# Reading a binder against a DUF2147 protein, one variant at a time

The target is a DUF2147 domain-containing protein from Sphingomonadales; the sequence shown may be one domain of it.

Target sequence: MQKQIRAVALTMLAGAAIAAAPAPAKAEESKASDPILGVWQNPAGTIEVKTQYCGRNLCGVVTEASPAAQADARRAGTDPLVGVHLLQNFVRVDTNAWSGTAFVPDMNVHVAAHISMIDADHLKISGCELGGLICKSQDWTKVR

The binder is a 70-residue minibinder made of helices.

Starting design: MSPELRHLLSLSAPELLRVAREAEGEPEVDPDLLVALFAAWEAEEDPDTEQALKDALRRFMQRYRAARAQ

Predicted starting complex, target first:
Amino acid sequence: MQKQIRAVALTMLAGAAIAAAPAPAKAEESKASDPILGVWQNPAGTIEVKTQYCGRNLCGVVTEASPAAQADARRAGTDPLVGVHLLQNFVRVDTNAWSGTAFVPDMNVHVAAHISMIDADHLKISGCELGGLICKSQDWTKVR
Amino acid sequence: MSPELRHLLSLSAPELLRVAREAEGEPEVDPDLLVALFAAWEAEEDPDTEQALKDALRRFMQRYRAARAQ
């Protein structure tokens, strides 16, 4: 039985980020060609997060969530989960790395987090609390 | 690793939950308890036990963070 990500569960709704791409580049995939942009699924398969630019910073908005995921978030005070900014204010710190804040809905906490892009379809999101005593790392897969 | 944390990590999930229930009356949250609850939660396969561990971790984490924000 895999439990790798029940803990990461989830998160919800309040605003689809409208792409703030500087120009509606219909003929060009300006920011759309950035491999970090897309829809990413957590290891448990219970949520999908769309990454996009919110101004200059990378953000991630929950676009899909399983019923169990929504229940976990609601139990901790987040309802609805779809539309919630799970990834907030991520600043690029290296070619394939970003630092920012992740919201963990089933714990109702914000944690400092790091994103590393392993390849075009895999990224690792990690974060620590309590000065490094509690750390979690997850491999997310691009689904779209 | 401290001997206290090693002891907490050795407990079964029901024993750890019992320790957590007793600790709810303590004035401060022991960070070793947070670490142990987190580890047990990640390893737990029974859905009901996993939920109990998650709920305990959430309660103690909220208390811990609230105390530090003051």

Helices 3 and 4 of the binder face the target. The surface they meet mixes greasy residues (M107, V109, L130, L133, I134) with charged ones: acidic D72, D106 and E129, and basic R75 and K136. Nothing here has been measured in a laboratory: the structures and the binding outcomes are all computed predictions.

Each variant below is built on the best design so far and compared with it.

## 1. F38L and E44Y

What happens when F38 on helix 3 becomes leucine and E44, in the loop after it, becomes tyrosine? In the starting design, F38 packs against the target's I134, while E44 hydrogen-bonds to the target's K3 through its own backbone.

The pair is predicted to weaken binding sharply, so the starting design stays in place. The model no longer settles on a reliable placement, so there are no new contacts to read. Leucine is smaller than phenylalanine and has no ring, which may leave I134 poorly covered, but E44Y could share the blame.

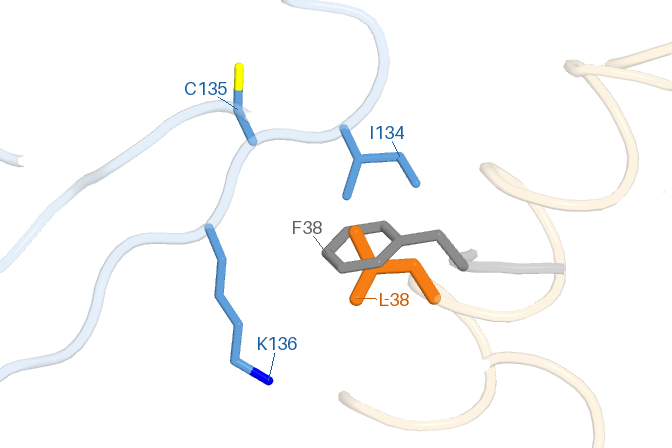
F38L, with the old side chain in gray, the new one in orange and the target's I134, C135 and K136 in blue. Here and below, any dashes link polar atoms that lie close in one sampled model; the text goes by what most predictions agree on, which may be fewer bonds.

## 2. Q51T and F60L

Can helix 4 take a threonine at Q51 and a leucine at F60? Q51 packs on the target's R75 and hydrogen-bonds to it; F60 has no steady contact with the target.

This variant is predicted to strengthen binding and becomes the best design so far. T51 only grazes R75, and L60 still touches nothing. K54 now packs on D106, yet the hydrogen bonds from E44 to K3 and from R58 to the backbone of D106 are gone. On balance, the contacts don't explain the gain.

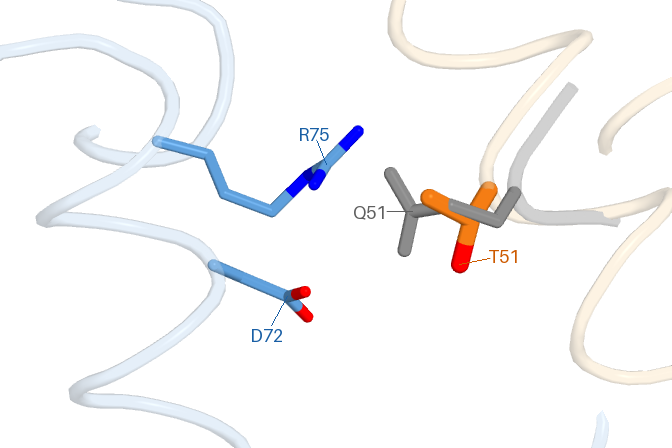
Q51T, shown with the target's D72 and R75.

## 3. E50R and L57F

Would a larger, aromatic side chain suit position 57? Here L57, which packs on the target's M107, becomes phenylalanine, and E50, which has no steady contact, becomes arginine.

Binding is predicted to weaken, and the best design so far is kept. Oddly, the interface looks fuller: F57 reaches both M107 and I134, and W41 and K54 now pack on M107 too. R50 still touches nothing steadily. The contacts don't account for the loss; the bulkier ring may fit at some cost that they don't show.

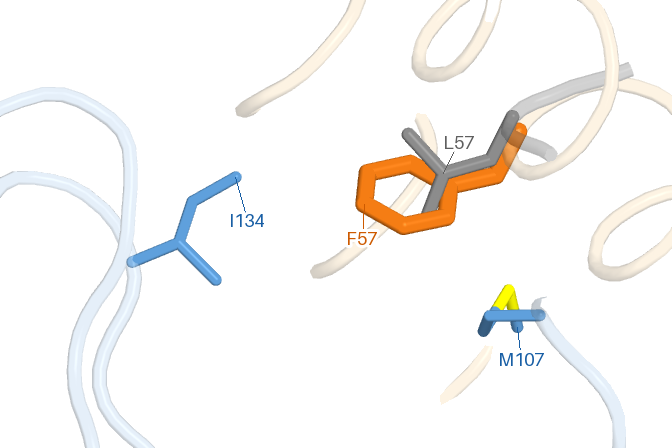
L57F, shown with the target's M107 and I134.

## 4. L34M, E42D, E44S and Q62N

How much do four modest swaps matter? L34 packs on the target's L130, E42 lightly touches K136, E44 has no steady contact in this design, and Q62 brushes M107 and N108. They become methionine, aspartate, serine and asparagine.

Together they are predicted to be damaging, though not drastically, and the variant is dropped. M34 still packs on L130, D42 still grazes K136, S44 remains without a contact, and N62 adds only a light touch on V109. Even M61 gains packing on E129. Nothing in these contacts explains the drop.

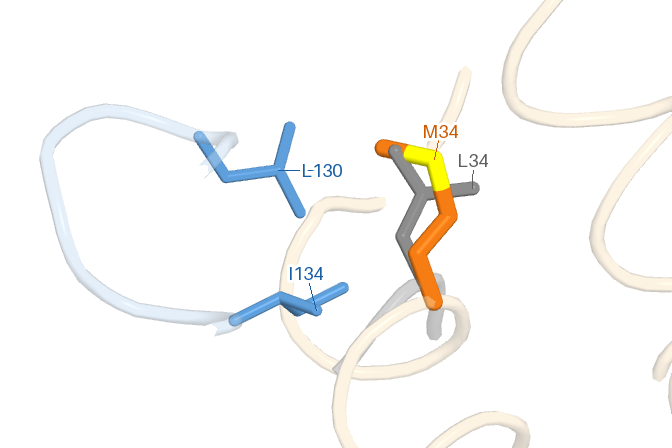
L34M, shown with the target's L130 and I134.

## 5. L34K, E42L, E44Q and E50N

What if charge and grease trade places on helix 3? L34, packed on the target's L130, becomes lysine, while E42, close to the basic K136, becomes leucine. E44Q and E50N alter two residues with no steady contact.

A large loss of binding is predicted, and the best design so far stands. The binder's position can't be modelled with confidence, so the new side chains have no dependable contacts. A likely reason is that K34 puts a charge against a greasy residue while L42 removes the negative charge near K136, though four changes arrived together.

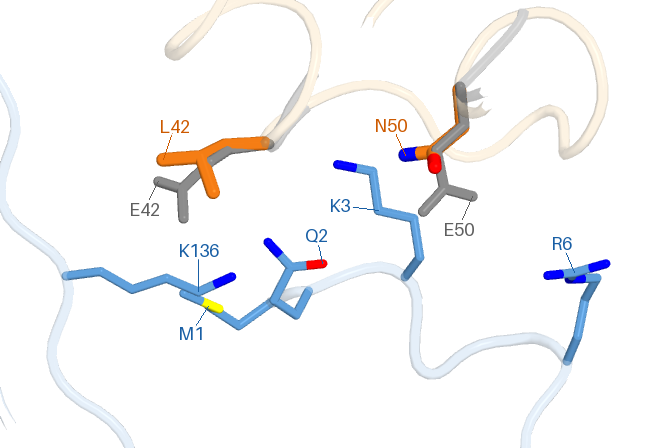
E42L and E50N, with the variant laid onto the earlier design's pose, near the target's M1, Q2, K3, R6 and K136.

## 6. E50K, L57I, R58Y and R65P

Can helix 4 absorb four changes at once? E50 touches nothing steadily. L57 packs on the target's M107, and R58 on A76 and M107. R65 does the most: it packs on V109, hydrogen-bonds to the backbone of H110 and forms a salt bridge with E129. They become lysine, isoleucine, tyrosine and proline.

The set is predicted to be severely damaging and is not carried forward; the modelled complex loses its definition. R65P is a plausible contributor, since proline disrupts helices and cannot replace arginine's charge beside E129. The other changes can't be cleared, however.

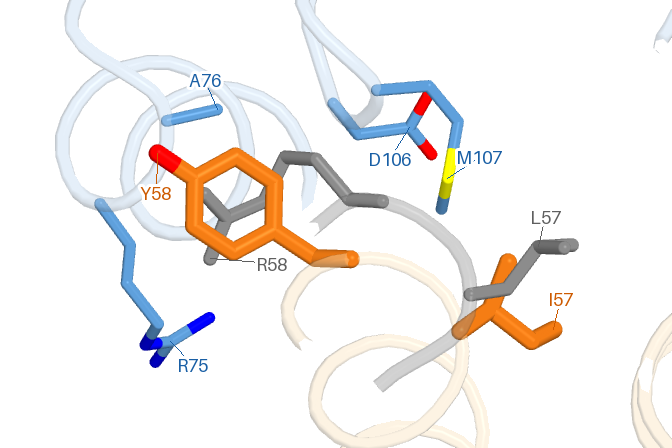
R58Y and L57I, shown with the target's R75, A76, D106 and M107.

## 7. K54E and M61V

What does reversing a charge do at K54? This lysine forms salt bridges with the target's D72 and D106 and packs on D106. It becomes glutamate, while M61, packed on L130, becomes valine.

Binding is predicted to fall steeply, so the best design so far is unchanged. No trustworthy arrangement of the two proteins emerges. Glutamate would face two acidic residues, and like charges repel, which probably matters here, although M61V may add to the harm.

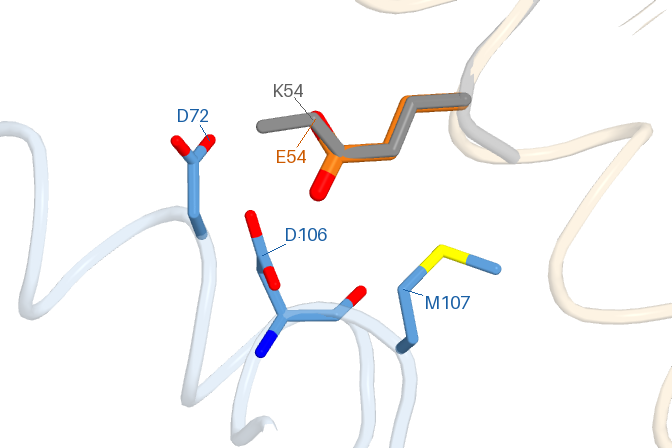
K54E, with the variant laid onto the earlier design's pose, near the target's D72, D106 and M107.

## 8. E42L and Y64R

Does the interface need an acid at 42 and an aromatic ring at 64? E42 lightly touches the target's K136, and Y64 packs on L130. They become leucine and arginine.

The variant is predicted to bind far more weakly and is set aside. Its contacts can't be read, because the model is unsure where the binder sits. Arginine is a charged replacement for a ring resting on a greasy leucine, and L42 offers K136 no opposite charge. Either could be at fault.

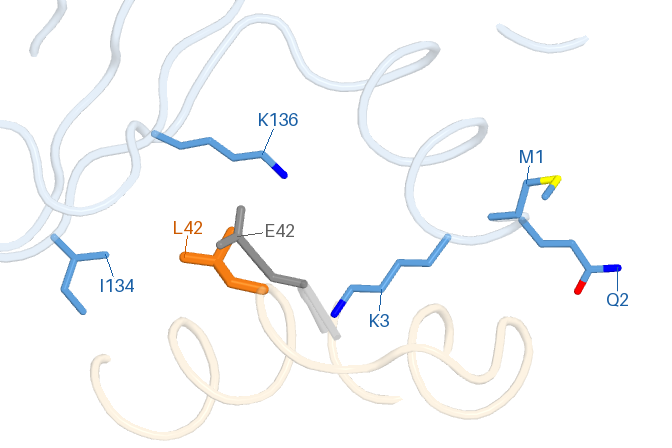
E42L, shown with the target's M1, Q2, K3, I134 and K136.

## 9. E4N, E22R, D32E and M61L

What of changes mostly away from the target? E4, E22 and D32 have no steady contact with it; they become asparagine, arginine and glutamate. M61, which packs on the target's L130, becomes leucine.

This combination is predicted to be advantageous and becomes the best design so far. The three outlying residues still touch nothing steadily, and L61 makes only light contact with V109 and E129. Meanwhile, W41 and K54 both pack on M107. That extra packing may help, but the contacts can't say which change deserves credit.

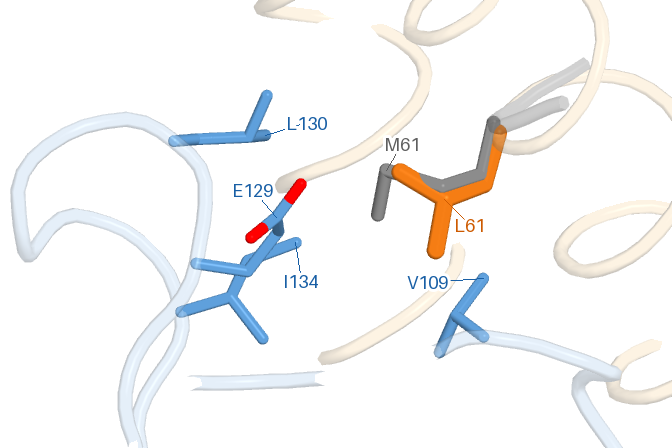
M61L, shown with the target's V109, E129, L130 and I134.

## 10. K54R and L57V

Is any positive charge good enough at 54? K54 bridges the target's D72 and D106 and packs on D106 and M107. It becomes arginine, and L57, packed on M107, becomes valine.

Predicted binding drops heavily, and the best design so far remains. This time the contacts are readable. R54 packs on D72 and D106 but keeps a salt bridge only with D72, loses M107 and lies near the like-charged R75. V57 still packs on M107, though it is a smaller side chain. The lost salt bridge is a reasonable suspect, not a proven one.

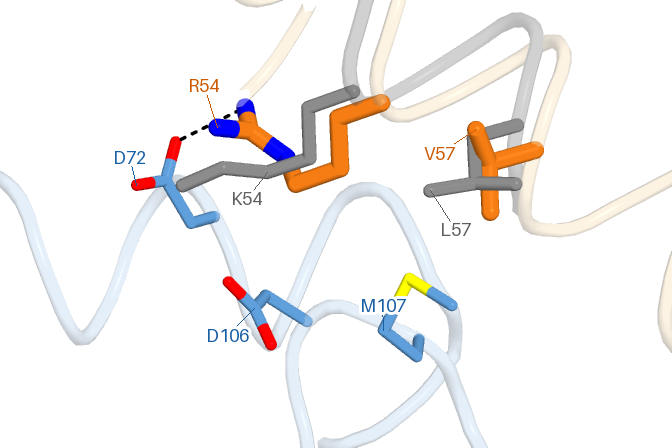
K54R and L57V, shown with the target's D72, D106 and M107.

## 11. K54E and L61A

How does glutamate at 54 fare in the newer design? K54 has the same contacts as before, to D72, D106 and M107, while L61 lightly touches V109 and E129. They become glutamate and alanine.

The result is predicted to be strongly damaging, and the variant goes no further. Again the model gives no dependable placement. An acid set against D72 and D106 is the simplest explanation, though alanine also strips away most of the side chain at 61.

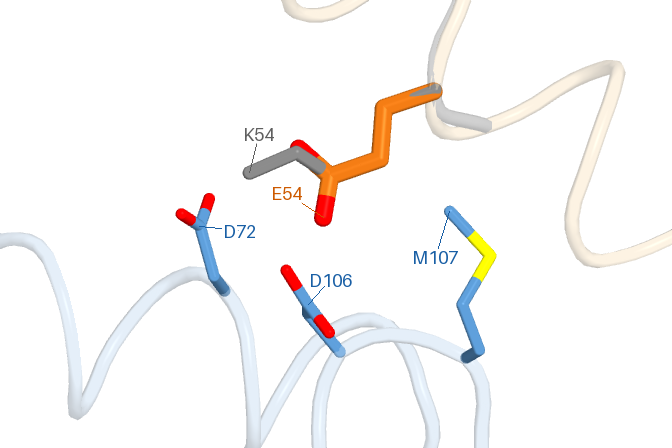
K54E, with the variant laid onto the earlier design's pose, near the target's D72, D106 and M107.

## 12. S12P and W41E

Does the interface need its tryptophan? W41 on helix 3 packs on the target's M107 and becomes glutamate. S12, in a loop without steady target contact, becomes proline.

The pair is predicted to strengthen binding, making this the best design so far. Neither P12 nor E41 has a steady contact with the target. Losing W41's packing therefore seems affordable in this combination, but the contacts don't show where the gain comes from.

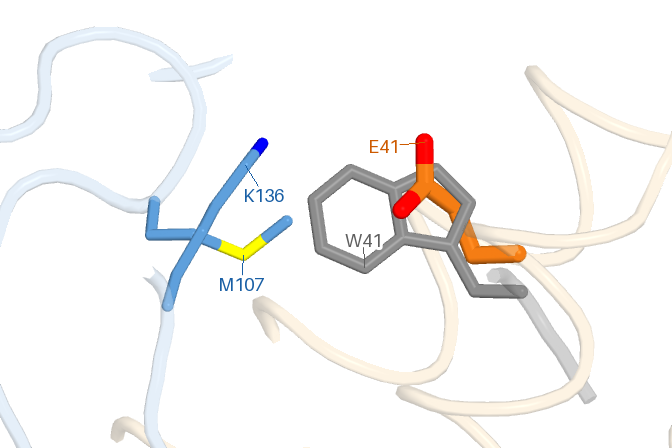
W41E, shown with the target's M107 and K136.

## 13. L34A, F38L, E42R and R58Y

What if several contact residues change together? L34 packs on the target's L130, F38 on I134, and R58 on A76 and M107, while E42 now forms a salt bridge with K136. They become alanine, leucine, arginine and tyrosine.

A severe loss is predicted, so the best design so far holds. The modelled interface can't be trusted enough to list contacts. R42 would set positive against positive at K136, and A34 offers L130 less to pack on; the separate costs are unknown.

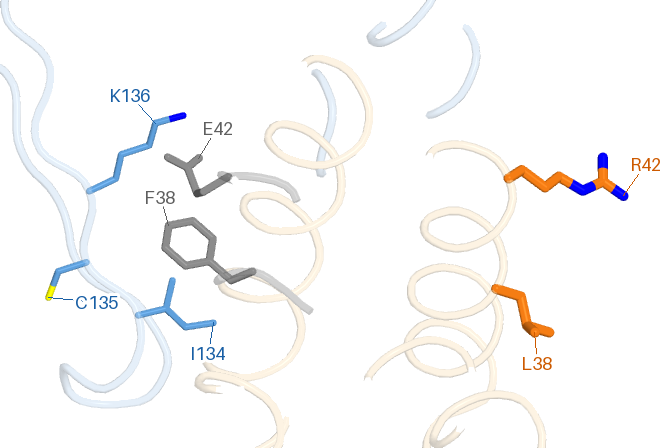
F38L and E42R, with the variant laid onto the earlier design's pose, near the target's I134, C135 and K136.

## 14. L34E, E42K, D55V and Y64F

Can the charges be rearranged? L34 and Y64 both pack on the target's L130, E42 pairs with K136, and D55 pairs with R75. They become glutamate, lysine, valine and phenylalanine.

This is predicted to be highly damaging and is rejected, with no reliable pose to inspect. The changes bury an acid against L130, turn one salt bridge into a repulsion and delete another, which together offer a likely reason. Y64F is the mildest, as it keeps the ring.

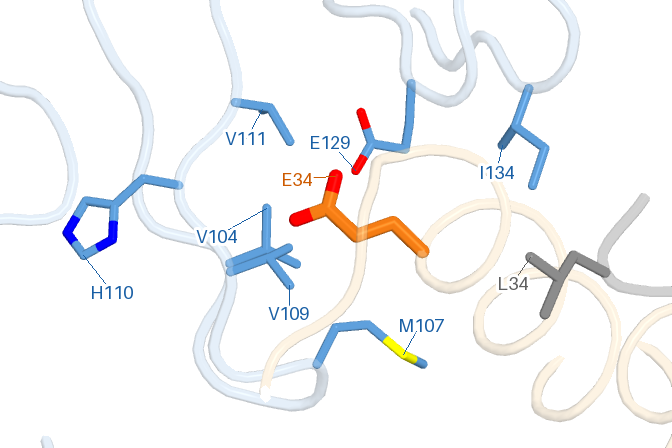
L34E, with the variant laid onto the earlier design's pose, near the target's V104, M107, V109, H110, V111, E129 and I134.

## 15. V35L, F38L, K54P and L61Y

Will resized greasy residues and a proline fit? V35 packs on the target's L133 and F38 on I134. K54 pairs with D72 and D106 and packs on M107, and L61 lightly touches V109, E129 and L130. They become leucine, leucine, proline and tyrosine.

Binding is predicted to weaken greatly, and the best design so far survives. The model can't place this variant securely. Proline within helix 4 removes lysine's charge and tends to break the helix, so it is a strong suspect among the four.

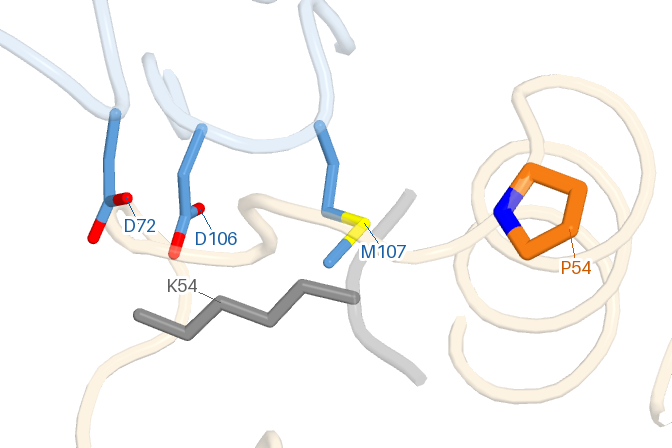
K54P, with the variant laid onto the earlier design's pose, near the target's D72, D106 and M107.

## 16. K54T and L57D

Could a small polar residue replace the lysine? K54, with its salt bridges to D72 and D106, becomes threonine, and its neighbor L57, packed on M107, becomes aspartate.

The change is predicted to be very damaging, and the best design so far is kept. No firm contacts can be assigned. Threonine carries no charge to pair with the two acids, and D57 places a charge against greasy M107; both probably hurt.

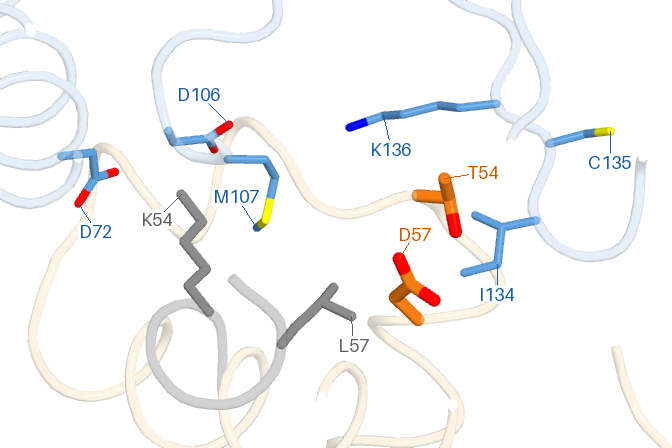
K54T and L57D, with the variant laid onto the earlier design's pose, near the target's D72, D106, M107, I134, C135 and K136.

## The final design

The overall best is the variant with S12P and W41E, which also carries Q51T, F60L, E4N, E22R, D32E and M61L. It is predicted to bind far more strongly than the starting design.

Final design: MSPNLRHLLSLPAPELLRVARRAEGEPEVDPELLVALFAAEEAEEDPDTETALKDALRRLLQRYRAARAQ

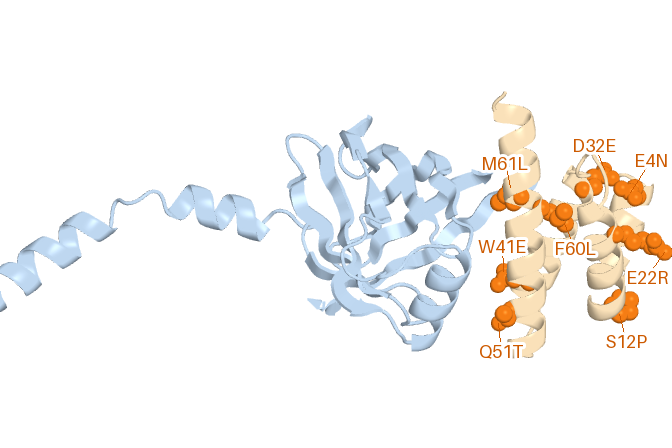
The whole final complex, with the target in pale blue, the binder in pale orange and the side chains that differ from the start as orange spheres.

## What this target wants from a binder

The predictions favor two helices that match grease with grease and charge with opposite charge. On helix 3, L34, V35 and F38 cover the target's L130, L133 and I134. Charge or a much smaller side chain at 34 appears only in variants with large predicted losses, and even methionine came with a weaker one. F38L also fared badly each time, always in company. An acid at 42 suits K136: leucine, lysine and arginine all accompany large losses, and the shorter aspartate a lesser one.

On helix 4, lysine at 54 looks most valuable, since it answers both D72 and D106. Glutamate, arginine, proline and threonine all fared much worse there, though never alone. Leucine at 57 suits M107 better than any replacement tried, Y64 rests on L130, and R65 pairs with E129. D55 and R58 also make contacts worth keeping, but their changes came only within larger sets.

Some positions are more forgiving. Threonine at 51, leucine at 61 and glutamate at 41 all sit in the final design, although none was tested alone. Avoid acids facing D72 and D106, positive charge facing K136, charge against the greasy patch and proline inside the contacting helices. A fuller-looking interface is no guarantee either: L57F came with more packing and a weaker prediction.